# Designing a Minibinder Against Ferrous Iron Transport Protein A

The target is ferrous iron transport protein A from Bacteria, a small protein associated with the uptake of ferrous iron. The binder is a 93-residue minibinder built mostly from helices.

Target sequence: MGGPKTIALSSLSAGQRGVVRELQGGHRFISRLAVLGFTPGAEVLMVRNPGRGPLIVQVRDTRIALGQGEARRIFVSPSADGNRE

Starting binder sequence: SSIKDIIQSAIVEEALEVFAEEKKKNGISPPDMPAKLLNKIFDKVALKALKKFKKAVKSPEGKAELKSLIQNKELDKDDVDEDLFKEMKKLAQ

This is the structural model for those sequences.
Amino acid sequence: MGGPKTIALSSLSAGQRGVVRELQGGHRFISRLAVLGFTPGAEVLMVRNPGRGPLIVQVRDTRIALGQGEARRIFVSPSADGNRE
Amino acid sequence: SSIKDIIQSAIVEEALEVFAEEKKKNGISPPDMPAKLLNKIFDKVALKALKKFKKAVKSPEGKAELKSLIQNKELDKDDVDEDLFKEMKKLAQ
């Protein structure tokens, strides 16, 4: 069970963090997101998620705008929100 | 499943490698790459990832797992592009 609880990236609320576990899509989708930093093990921070329309996540000090559809195909393990920096 | 993990990892690893090579060769970062170059890169990534996948699933057990996932629709063209899916189906035989 390599990812005991994963949820879609689109399910994170602003301020929540996660670790990327899986990307669901064709090799073109996976390739494009990988070069943006969405690789297994990468930490992400949800910056803005209005629930409709584009959301903004931070990965490797870069803010990336994603569509809800794209974010639904990125699966993350939520980090314990007890991280305090 | 571990089969899905293997192909996804191979795609990610090869994408990072191939995109780095093309950026170094052409001096163009991924956001600025023309569509024709991107398509060529995607084809190369698929070929290289398939080579890694073949090595990883050479065993009769690996092939049986791949065949089962395809038959049960747990792995299909929604999980990989159709061109790569056709090659993976060949490996399951």

The site centers on a target helix carrying His27, Arg28, Ile30, Ser31, Ala34 and Val35. Beside it lie a strand with Arg21, Glu22 and Leu23, and loops containing Gly25, Gly26, Thr39 and Pro40. It therefore offers a greasy patch, a positive charge at Arg28 and exposed backbone.

In the starting model, the binder's helix 1 covers the greasy patch with Ile11, Val12, Leu16 and Phe19, while Gln8 reaches the strand. Helix 2 brings Phe42, Asp43 and Ala46 to His27, Arg28 and Ser31. Asp81, in a loop, and Asp83, in helix 4, also face Arg28.

Structures and outcomes alike are computed, not measured: the effect of each sequence change is inferred from how a structure prediction model judges the interface. Each step starts from the working design, the best so far, and a change is kept only if it is predicted to improve on it.

## 1. Asp81Gln

How does the mutation Asp81Gln, in a binder loop, change binding to the target?

Prediction: It erodes binding, by a wide margin, so the working design keeps Asp81. That residue packs on the target's Gly26, His27 and Arg28, hydrogen-bonds to His27 and to the backbone of His27 and Arg28, and forms a salt bridge with Arg28. With Gln81, the model finds no dependable placement. A likely reason is charge: glutamine is polar but neutral, so it cannot replace the salt bridge.

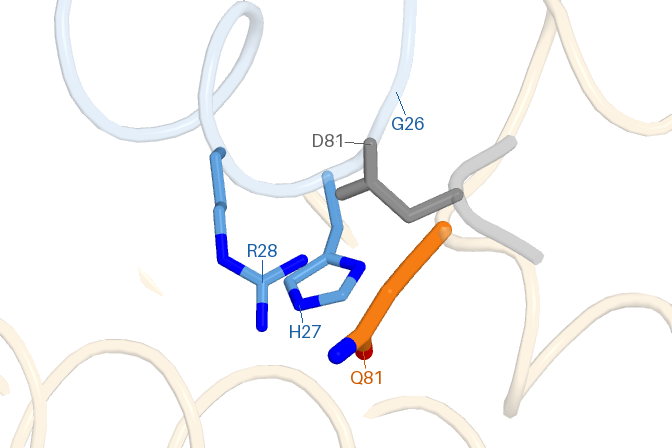
Asp81Gln laid onto the earlier design's pose, near the target's Gly26, His27 and Arg28; the old side chain is gray, the new one orange and the target's residues blue. Dashes in these pictures mark polar contacts in a single prediction; only those that persist from model to model count as bonds in the text.

## 2. Asp83Ser

Would Asp83Ser, in binder helix 4, be considered an affinity-maturing change?

Prediction: No, affinity is expected to stay about flat, and the working design is unchanged. Asp83 forms a salt bridge with the target's Arg28, and Ser83 has no lasting contact. Asp81 also loses its packing on Gly26 and its hydrogen bonds to the backbone of His27 and Arg28, while the binder's Asn39 gains a hydrogen bond to Arg28. Perhaps the loss is tolerable because Asp43 and Asp81 still offer Arg28 negative charge.

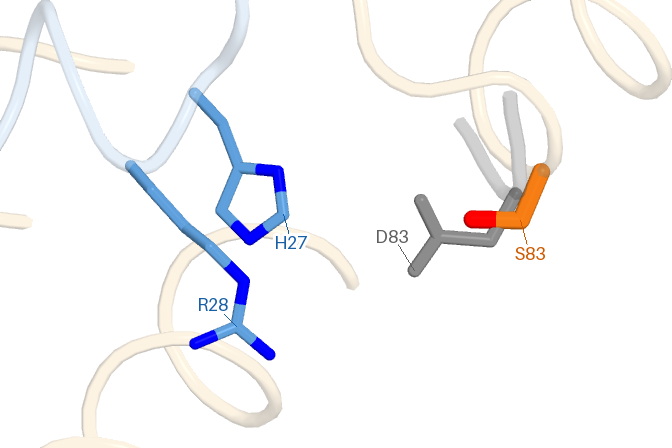
Asp83Ser, with the target's His27 and Arg28.

## 3. Phe42Leu, Asp43Asn and Ala46Val

Do Phe42Leu, Asp43Asn and Ala46Val, all in binder helix 2, help or hurt binding to the target?

Prediction: They hurt it badly as a set, and none is carried forward. Phe42 packs on the target's Arg28 and Ser31, and its backbone hydrogen-bonds to His27. Asp43 forms a salt bridge with Arg28, and Ala46 packs on His27. The model is unsure of all three replacements. Losing the charge at position 43 may contribute, but the three changes cannot be separated here.

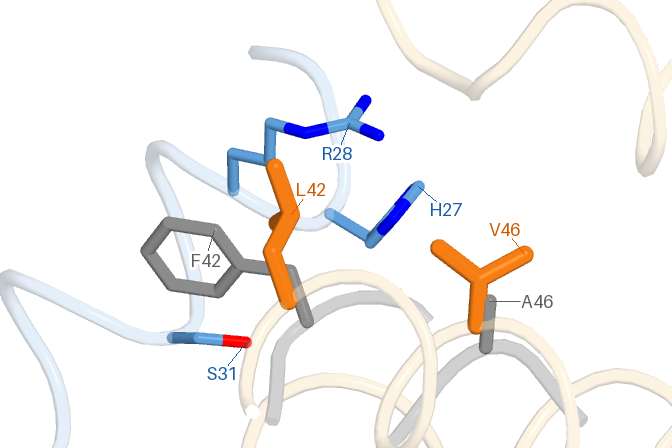
Phe42Leu and Ala46Val laid onto the earlier design's pose, with the target's His27, Arg28 and Ser31.

## 4. Asp5Glu

Does the Asp5Glu variant, changed near the start of binder helix 1, outperform the working design at binding?

Prediction: No, the two are expected to perform about alike, and Asp5 stays. Neither Asp5 nor Glu5 has a steady contact with the target. Both side chains are negatively charged, so a small effect away from the interface is unsurprising.

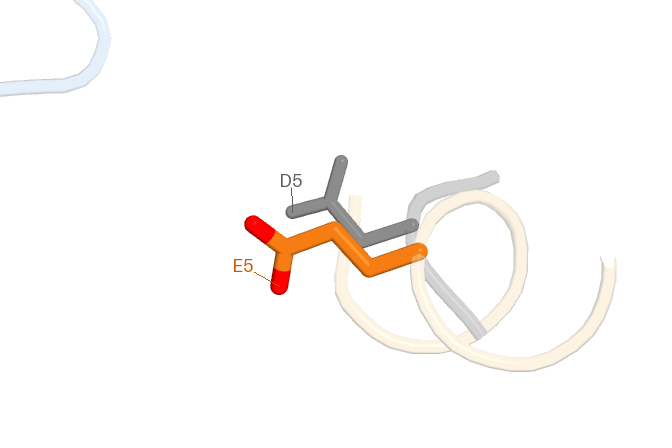
Asp5Glu, with no target residue close enough to be drawn.

## 5. Phe19His

How does Phe19His, in binder helix 1, change binding to the target?

Prediction: It erodes binding, so Phe19 remains in the working design. Phe19 packs on the target's Val35, a greasy partner for a greasy ring. His19 has no confidently modelled position. Histidine is also aromatic but more polar, which probably suits Val35 less well.

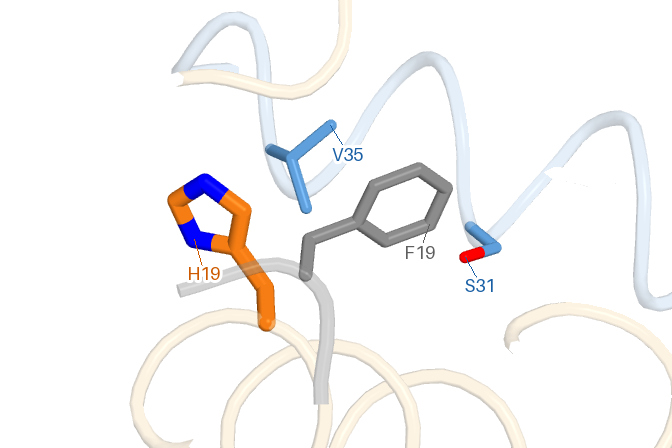
Phe19His, with the target's Ser31 and Val35.

## 6. Ala46Ser and Asp81Thr

Would Ala46Ser, in binder helix 2, together with Asp81Thr, in the loop, be considered an affinity-maturing change?

Prediction: No, the pair is expected to erode affinity heavily, and both original residues stay. Ala46 packs on the target's His27, while Asp81 holds His27 and Arg28 through hydrogen bonds and a salt bridge. Neither new side chain is placed with confidence. Threonine's lack of charge is a plausible cause, in line with Asp81Gln, though the part played by Ser46 remains unknown.

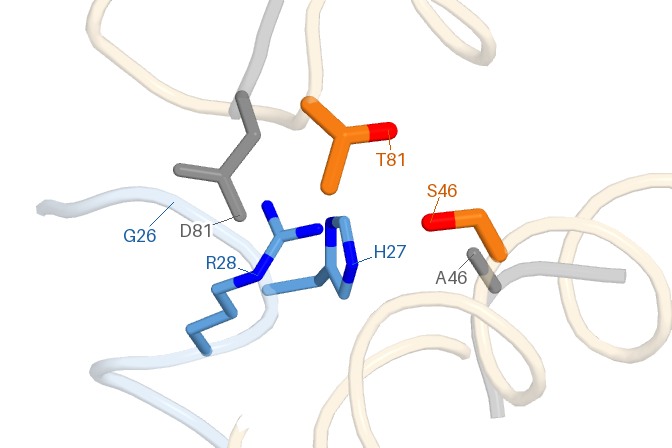
Asp81Thr and Ala46Ser laid onto the earlier design's pose, with the target's Gly26, His27 and Arg28.

## 7. Ile11Trp and Phe42Leu

Do Ile11Trp, in binder helix 1, and Phe42Leu, in helix 2, help or hurt binding to the target?

Prediction: Together they hurt it severely, and the working design does not change. Ile11 packs on the target's His27 and Ile30, and Phe42 on Arg28 and Ser31. The model gives neither replacement a trustworthy position. Tryptophan is much larger than isoleucine and may not fit the same space, but the damage could equally come from Leu42.

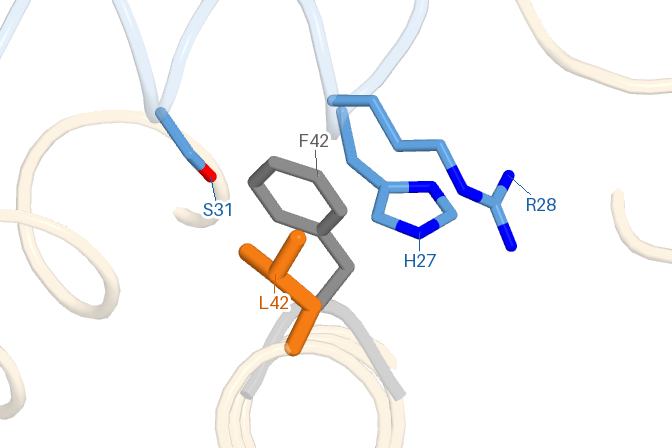
Phe42Leu laid onto the earlier design's pose, with the target's His27, Arg28 and Ser31.

## 8. Ile11Ala, Phe42Tyr and Ala46Thr

Does the variant with Ile11Ala in binder helix 1, plus Phe42Tyr and Ala46Thr in helix 2, outperform the working design?

Prediction: No, it is expected to underperform, and all three mutations are dropped. The contacts of Ile11 with the target's His27 and Ile30, of Phe42 with Arg28 and Ser31, and of Ala46 with His27 are no longer modelled reliably. Alanine offers less greasy surface than isoleucine, a possible cause, but the trial does not isolate it.

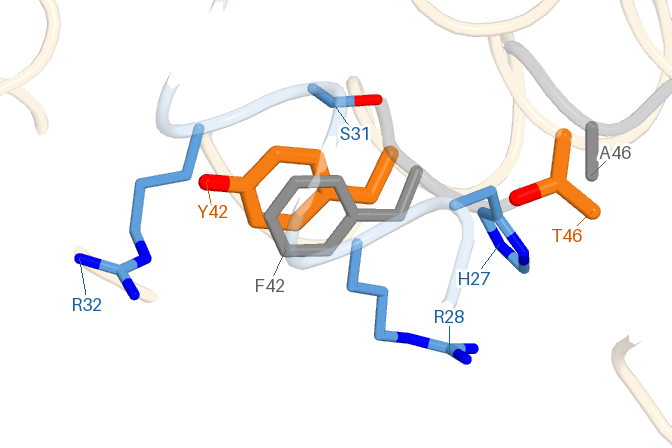
Phe42Tyr and Ala46Thr laid onto the earlier design's pose, with the target's His27, Arg28, Ser31 and Arg32.

## 9. Ile11His

How does Ile11His, a single mutation in binder helix 1, change binding to the target?

Prediction: It erodes binding by a wide margin, so Ile11 stays. Here the position is tested alone. Ile11 packs on the target's His27 and Ile30, whereas His11 gets no clear placement. The more polar histidine is probably a poor match for Ile30.

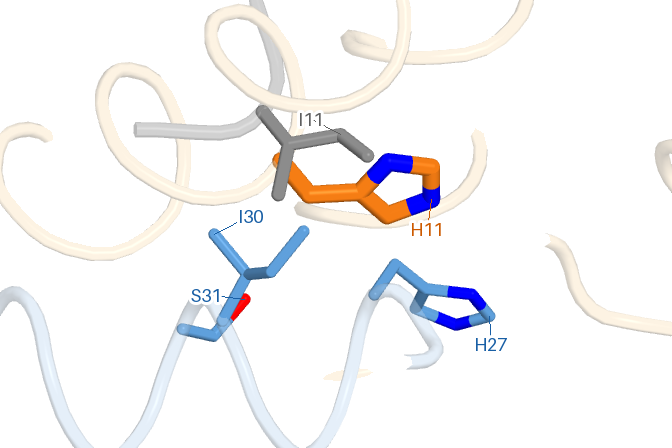
Ile11His laid onto the earlier design's pose, with the target's His27, Ile30 and Ser31.

## 10. Asp5Glu, Phe42Tyr and Val80Leu

Would Asp5Glu in helix 1, Phe42Tyr in helix 2 and Val80Leu in a loop of the binder, taken together, be considered an affinity-maturing change?

Prediction: Yes, the trio is expected to mature affinity, and all three enter the working design. Tyr42 keeps the contacts of Phe42: packing on the target's Arg28 and Ser31, and a backbone hydrogen bond to His27. Leu80, like Val80, only grazes Gly25 and Gly26, but neighboring Asp79 gains a backbone-to-backbone hydrogen bond with Gly26. Asp5Glu did little alone, so the gain may need Tyr42, Leu80 or both.

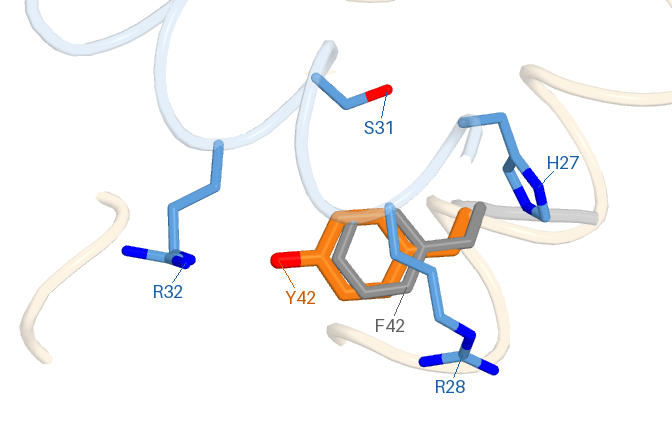
Phe42Tyr, with the target's His27, Arg28, Ser31 and Arg32.

## 11. Asp81Glu

Does Asp81Glu, in the binder loop, help or hurt binding to the target?

Prediction: Neither, to any clear degree, and Asp81 is retained. In the current model, Asp81 packs on the target's Gly26 and His27 and hydrogen-bonds to His27. Glu81 keeps these contacts and adds a hydrogen bond to the His27 backbone and a salt bridge with Arg28, but Asp79 loses its bond to Gly26. Keeping the negative charge may be why this swap is tolerated.

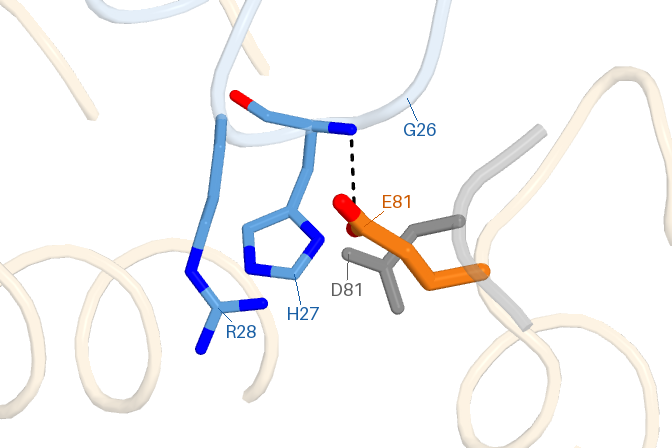
Asp81Glu, with the target's Gly26, His27 and Arg28.

## 12. Tyr42Ser

Does the Tyr42Ser variant, changed in binder helix 2, outperform the working design at binding?

Prediction: No, it is expected to underperform, and Tyr42 stays. Tyr42 packs on the target's Arg28 and Ser31, and its backbone hydrogen-bonds to His27. Ser42 is not placed confidently. Serine is small and has no aromatic ring, so it probably cannot cover the same surface.

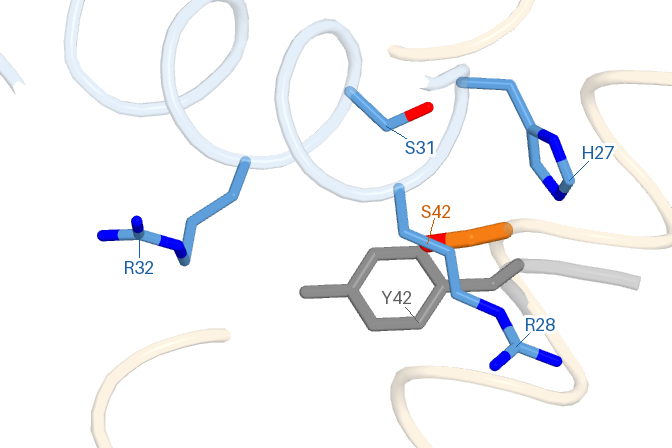
Tyr42Ser, with the target's His27, Arg28, Ser31 and Arg32.

## 13. Gly62Lys

How does Gly62Lys, in binder helix 3, change binding to the target?

Prediction: It boosts binding, and Lys62 joins the working design. Neither Gly62 nor Lys62 has a steady contact with the target, and the one recorded shift is a loss: Gln8 no longer packs on Leu23. The contacts therefore do not explain the gain.

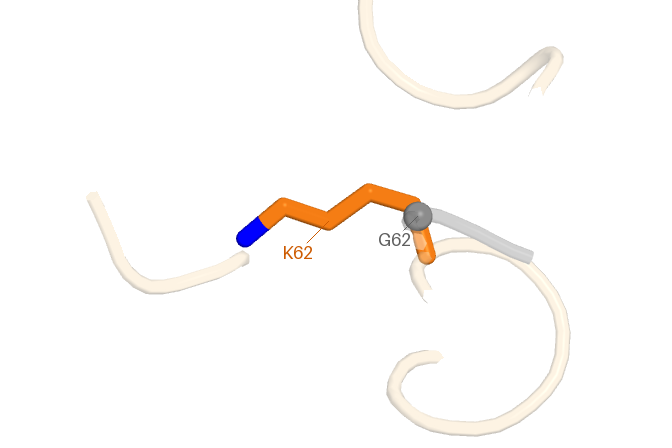
Gly62Lys, with no target residue close enough to be drawn.

## 14. Gln8Asp, Ile11Thr and Tyr42Asn

Would Gln8Asp and Ile11Thr in binder helix 1, with Tyr42Asn in helix 2, be considered an affinity-maturing change?

Prediction: No, the set is expected to erode affinity strongly, and none is kept. The side chain of Gln8 hydrogen-bonds to the backbone of the target's Arg21 and Leu23 and packs on Glu22. Ile11 packs on His27 and Ile30, and Tyr42 on Arg28 and Ser31. All three replacements are left without a reliable position. Asp8 would put a negative charge near Glu22, one possible problem among several.

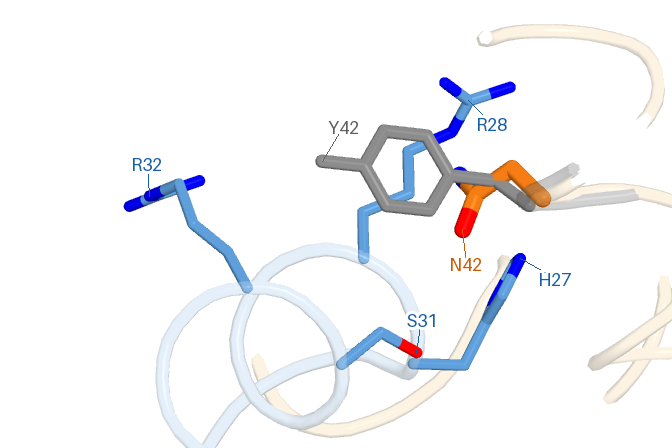
Tyr42Asn laid onto the earlier design's pose, with the target's His27, Arg28, Ser31 and Arg32.

## 15. Asp83Ser, in the current background

Does Asp83Ser, in binder helix 4, help or hurt binding now that the working design has changed?

Prediction: It helps, and Ser83 is carried forward. In the starting design, Asp83 had a salt bridge with the target's Arg28; in this background it has no steady contact, so there is no such bond to lose. That fits the mutation being tolerated, but the contacts do not show why it improves the design.

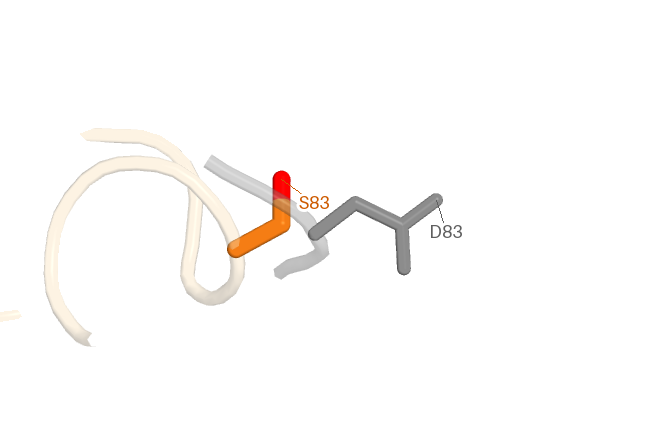
Asp83Ser, with no target residue close enough to be drawn.

## 16. Ile11Asn, Val12Met and Leu16His

Does the variant with Ile11Asn, Val12Met and Leu16His, all in binder helix 1, outperform the working design?

Prediction: No, it is expected to underperform by a wide margin, and helix 1 stays as it was. Ile11 packs on the target's His27 and Ile30, Val12 on Ala34 and Thr39, and Leu16 on Ala34. None of the new side chains is confidently placed. Two of the three are more polar, which probably suits this greasy patch poorly, though the trial cannot divide the blame.

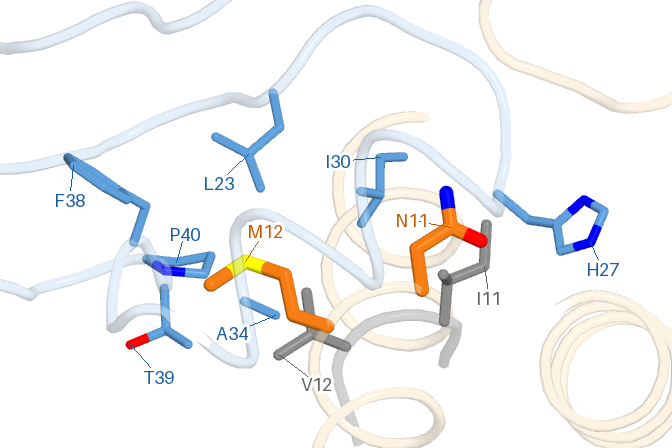
Val12Met and Ile11Asn laid onto the earlier design's pose, with target residues including Leu23, His27, Ile30, Ala34 and Thr39.

## 17. Asp76Thr

How does Asp76Thr, in a binder loop, change binding to the target?

Prediction: It leaves binding about as it is, and Asp76 stays for now. Neither residue has a steady contact with the target, which is consistent with the small effect.

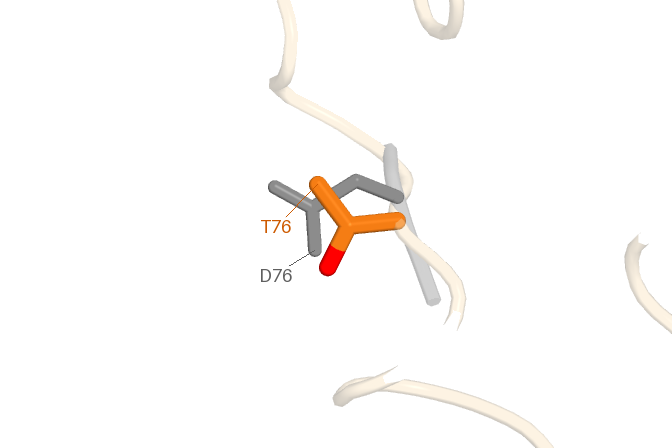
Asp76Thr, with no target residue close enough to be drawn.

## 18. Asp76Thr and Leu91Ile

Would Asp76Thr, in the loop, combined with Leu91Ile, in binder helix 4, be considered an affinity-maturing change?

Prediction: Yes, the pair is expected to mature affinity, and both enter the working design. Neither position has a steady target contact before or after, and Gln8 loses its hydrogen bond to the Arg21 backbone. Since Asp76Thr alone changed little, Leu91Ile appears to be needed, by itself or in combination. The contacts do not reveal how it helps.

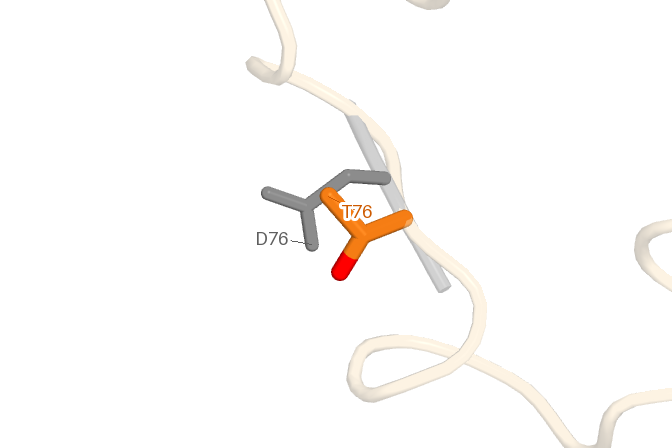
Asp76Thr, with no target residue close enough to be drawn.

## 19. Val45Met

Does Val45Met, in binder helix 2, help or hurt binding to the target?

Prediction: It hurts binding badly, and Val45 stays. Val45 makes only slight contact with the target's Ser31, yet Met45 has no confident placement. Methionine is longer than valine, so crowding is a possible reason.

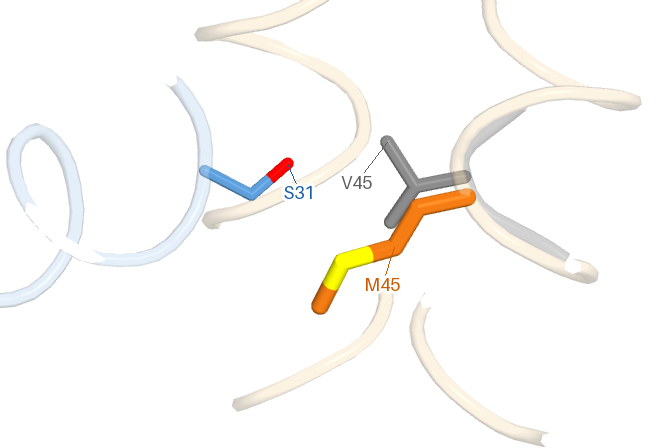
Val45Met, with the target's Ser31.

## The final design

The last working design is the overall best, predicted to be far better than the start. It carries Asp5Glu, Phe42Tyr, Gly62Lys, Asp76Thr, Val80Leu, Asp83Ser and Leu91Ile.

Final binder sequence: SSIKEIIQSAIVEEALEVFAEEKKKNGISPPDMPAKLLNKIYDKVALKALKKFKKAVKSPEKKAELKSLIQNKELTKDDLDESLFKEMKKIAQ

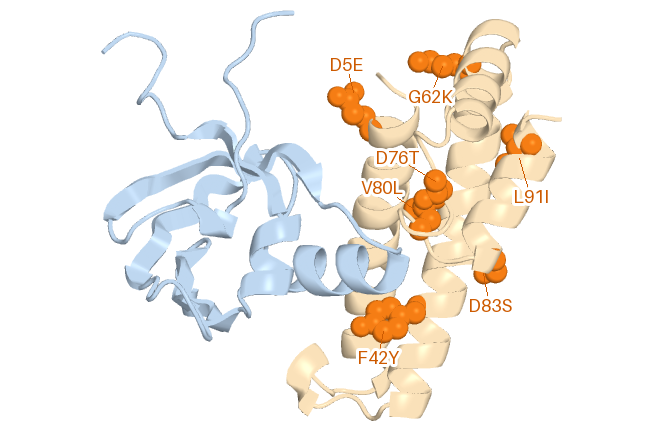
The whole final complex, with the target in pale blue, the binder in pale orange and the side chains that differ from the start as orange spheres.

## What this target wants from a binder

The predictions favor a greasy face on helix 1. Ile11 meets the target's His27 and Ile30, Val12 meets Ala34, Thr39 and Pro40, and Phe19 meets Val35. Histidine alone is predicted to hurt at positions 11 and 19. The other changes at 11, and the one at 12, were tried only in groups. Gln8, which reaches the Leu23 backbone, is worth keeping, though its one replacement also came in a group.

On helix 2, position 42 favors a large aromatic side chain against Arg28 and Ser31. Tyrosine sits in the best design, and serine alone is predicted to be worse. Leucine and asparagine appeared only in losing groups. Asp43 supplies a negative charge to Arg28, but its neutral replacement was never tested alone. Ala46 is best left small until its substitutions are tested singly, and Val45 should not become methionine.

At position 81, the predictions favor an acid: glutamate performs about as well as aspartate, while neutral glutamine is much worse. Acidity is not needed everywhere, since Asp83 can become serine.

Avoid polar swaps on the greasy face and loss of charge at position 81. Positions away from the target also deserve testing: Gly62Lys, and Leu91Ile alongside Asp76Thr, are predicted to help for reasons the contacts do not show.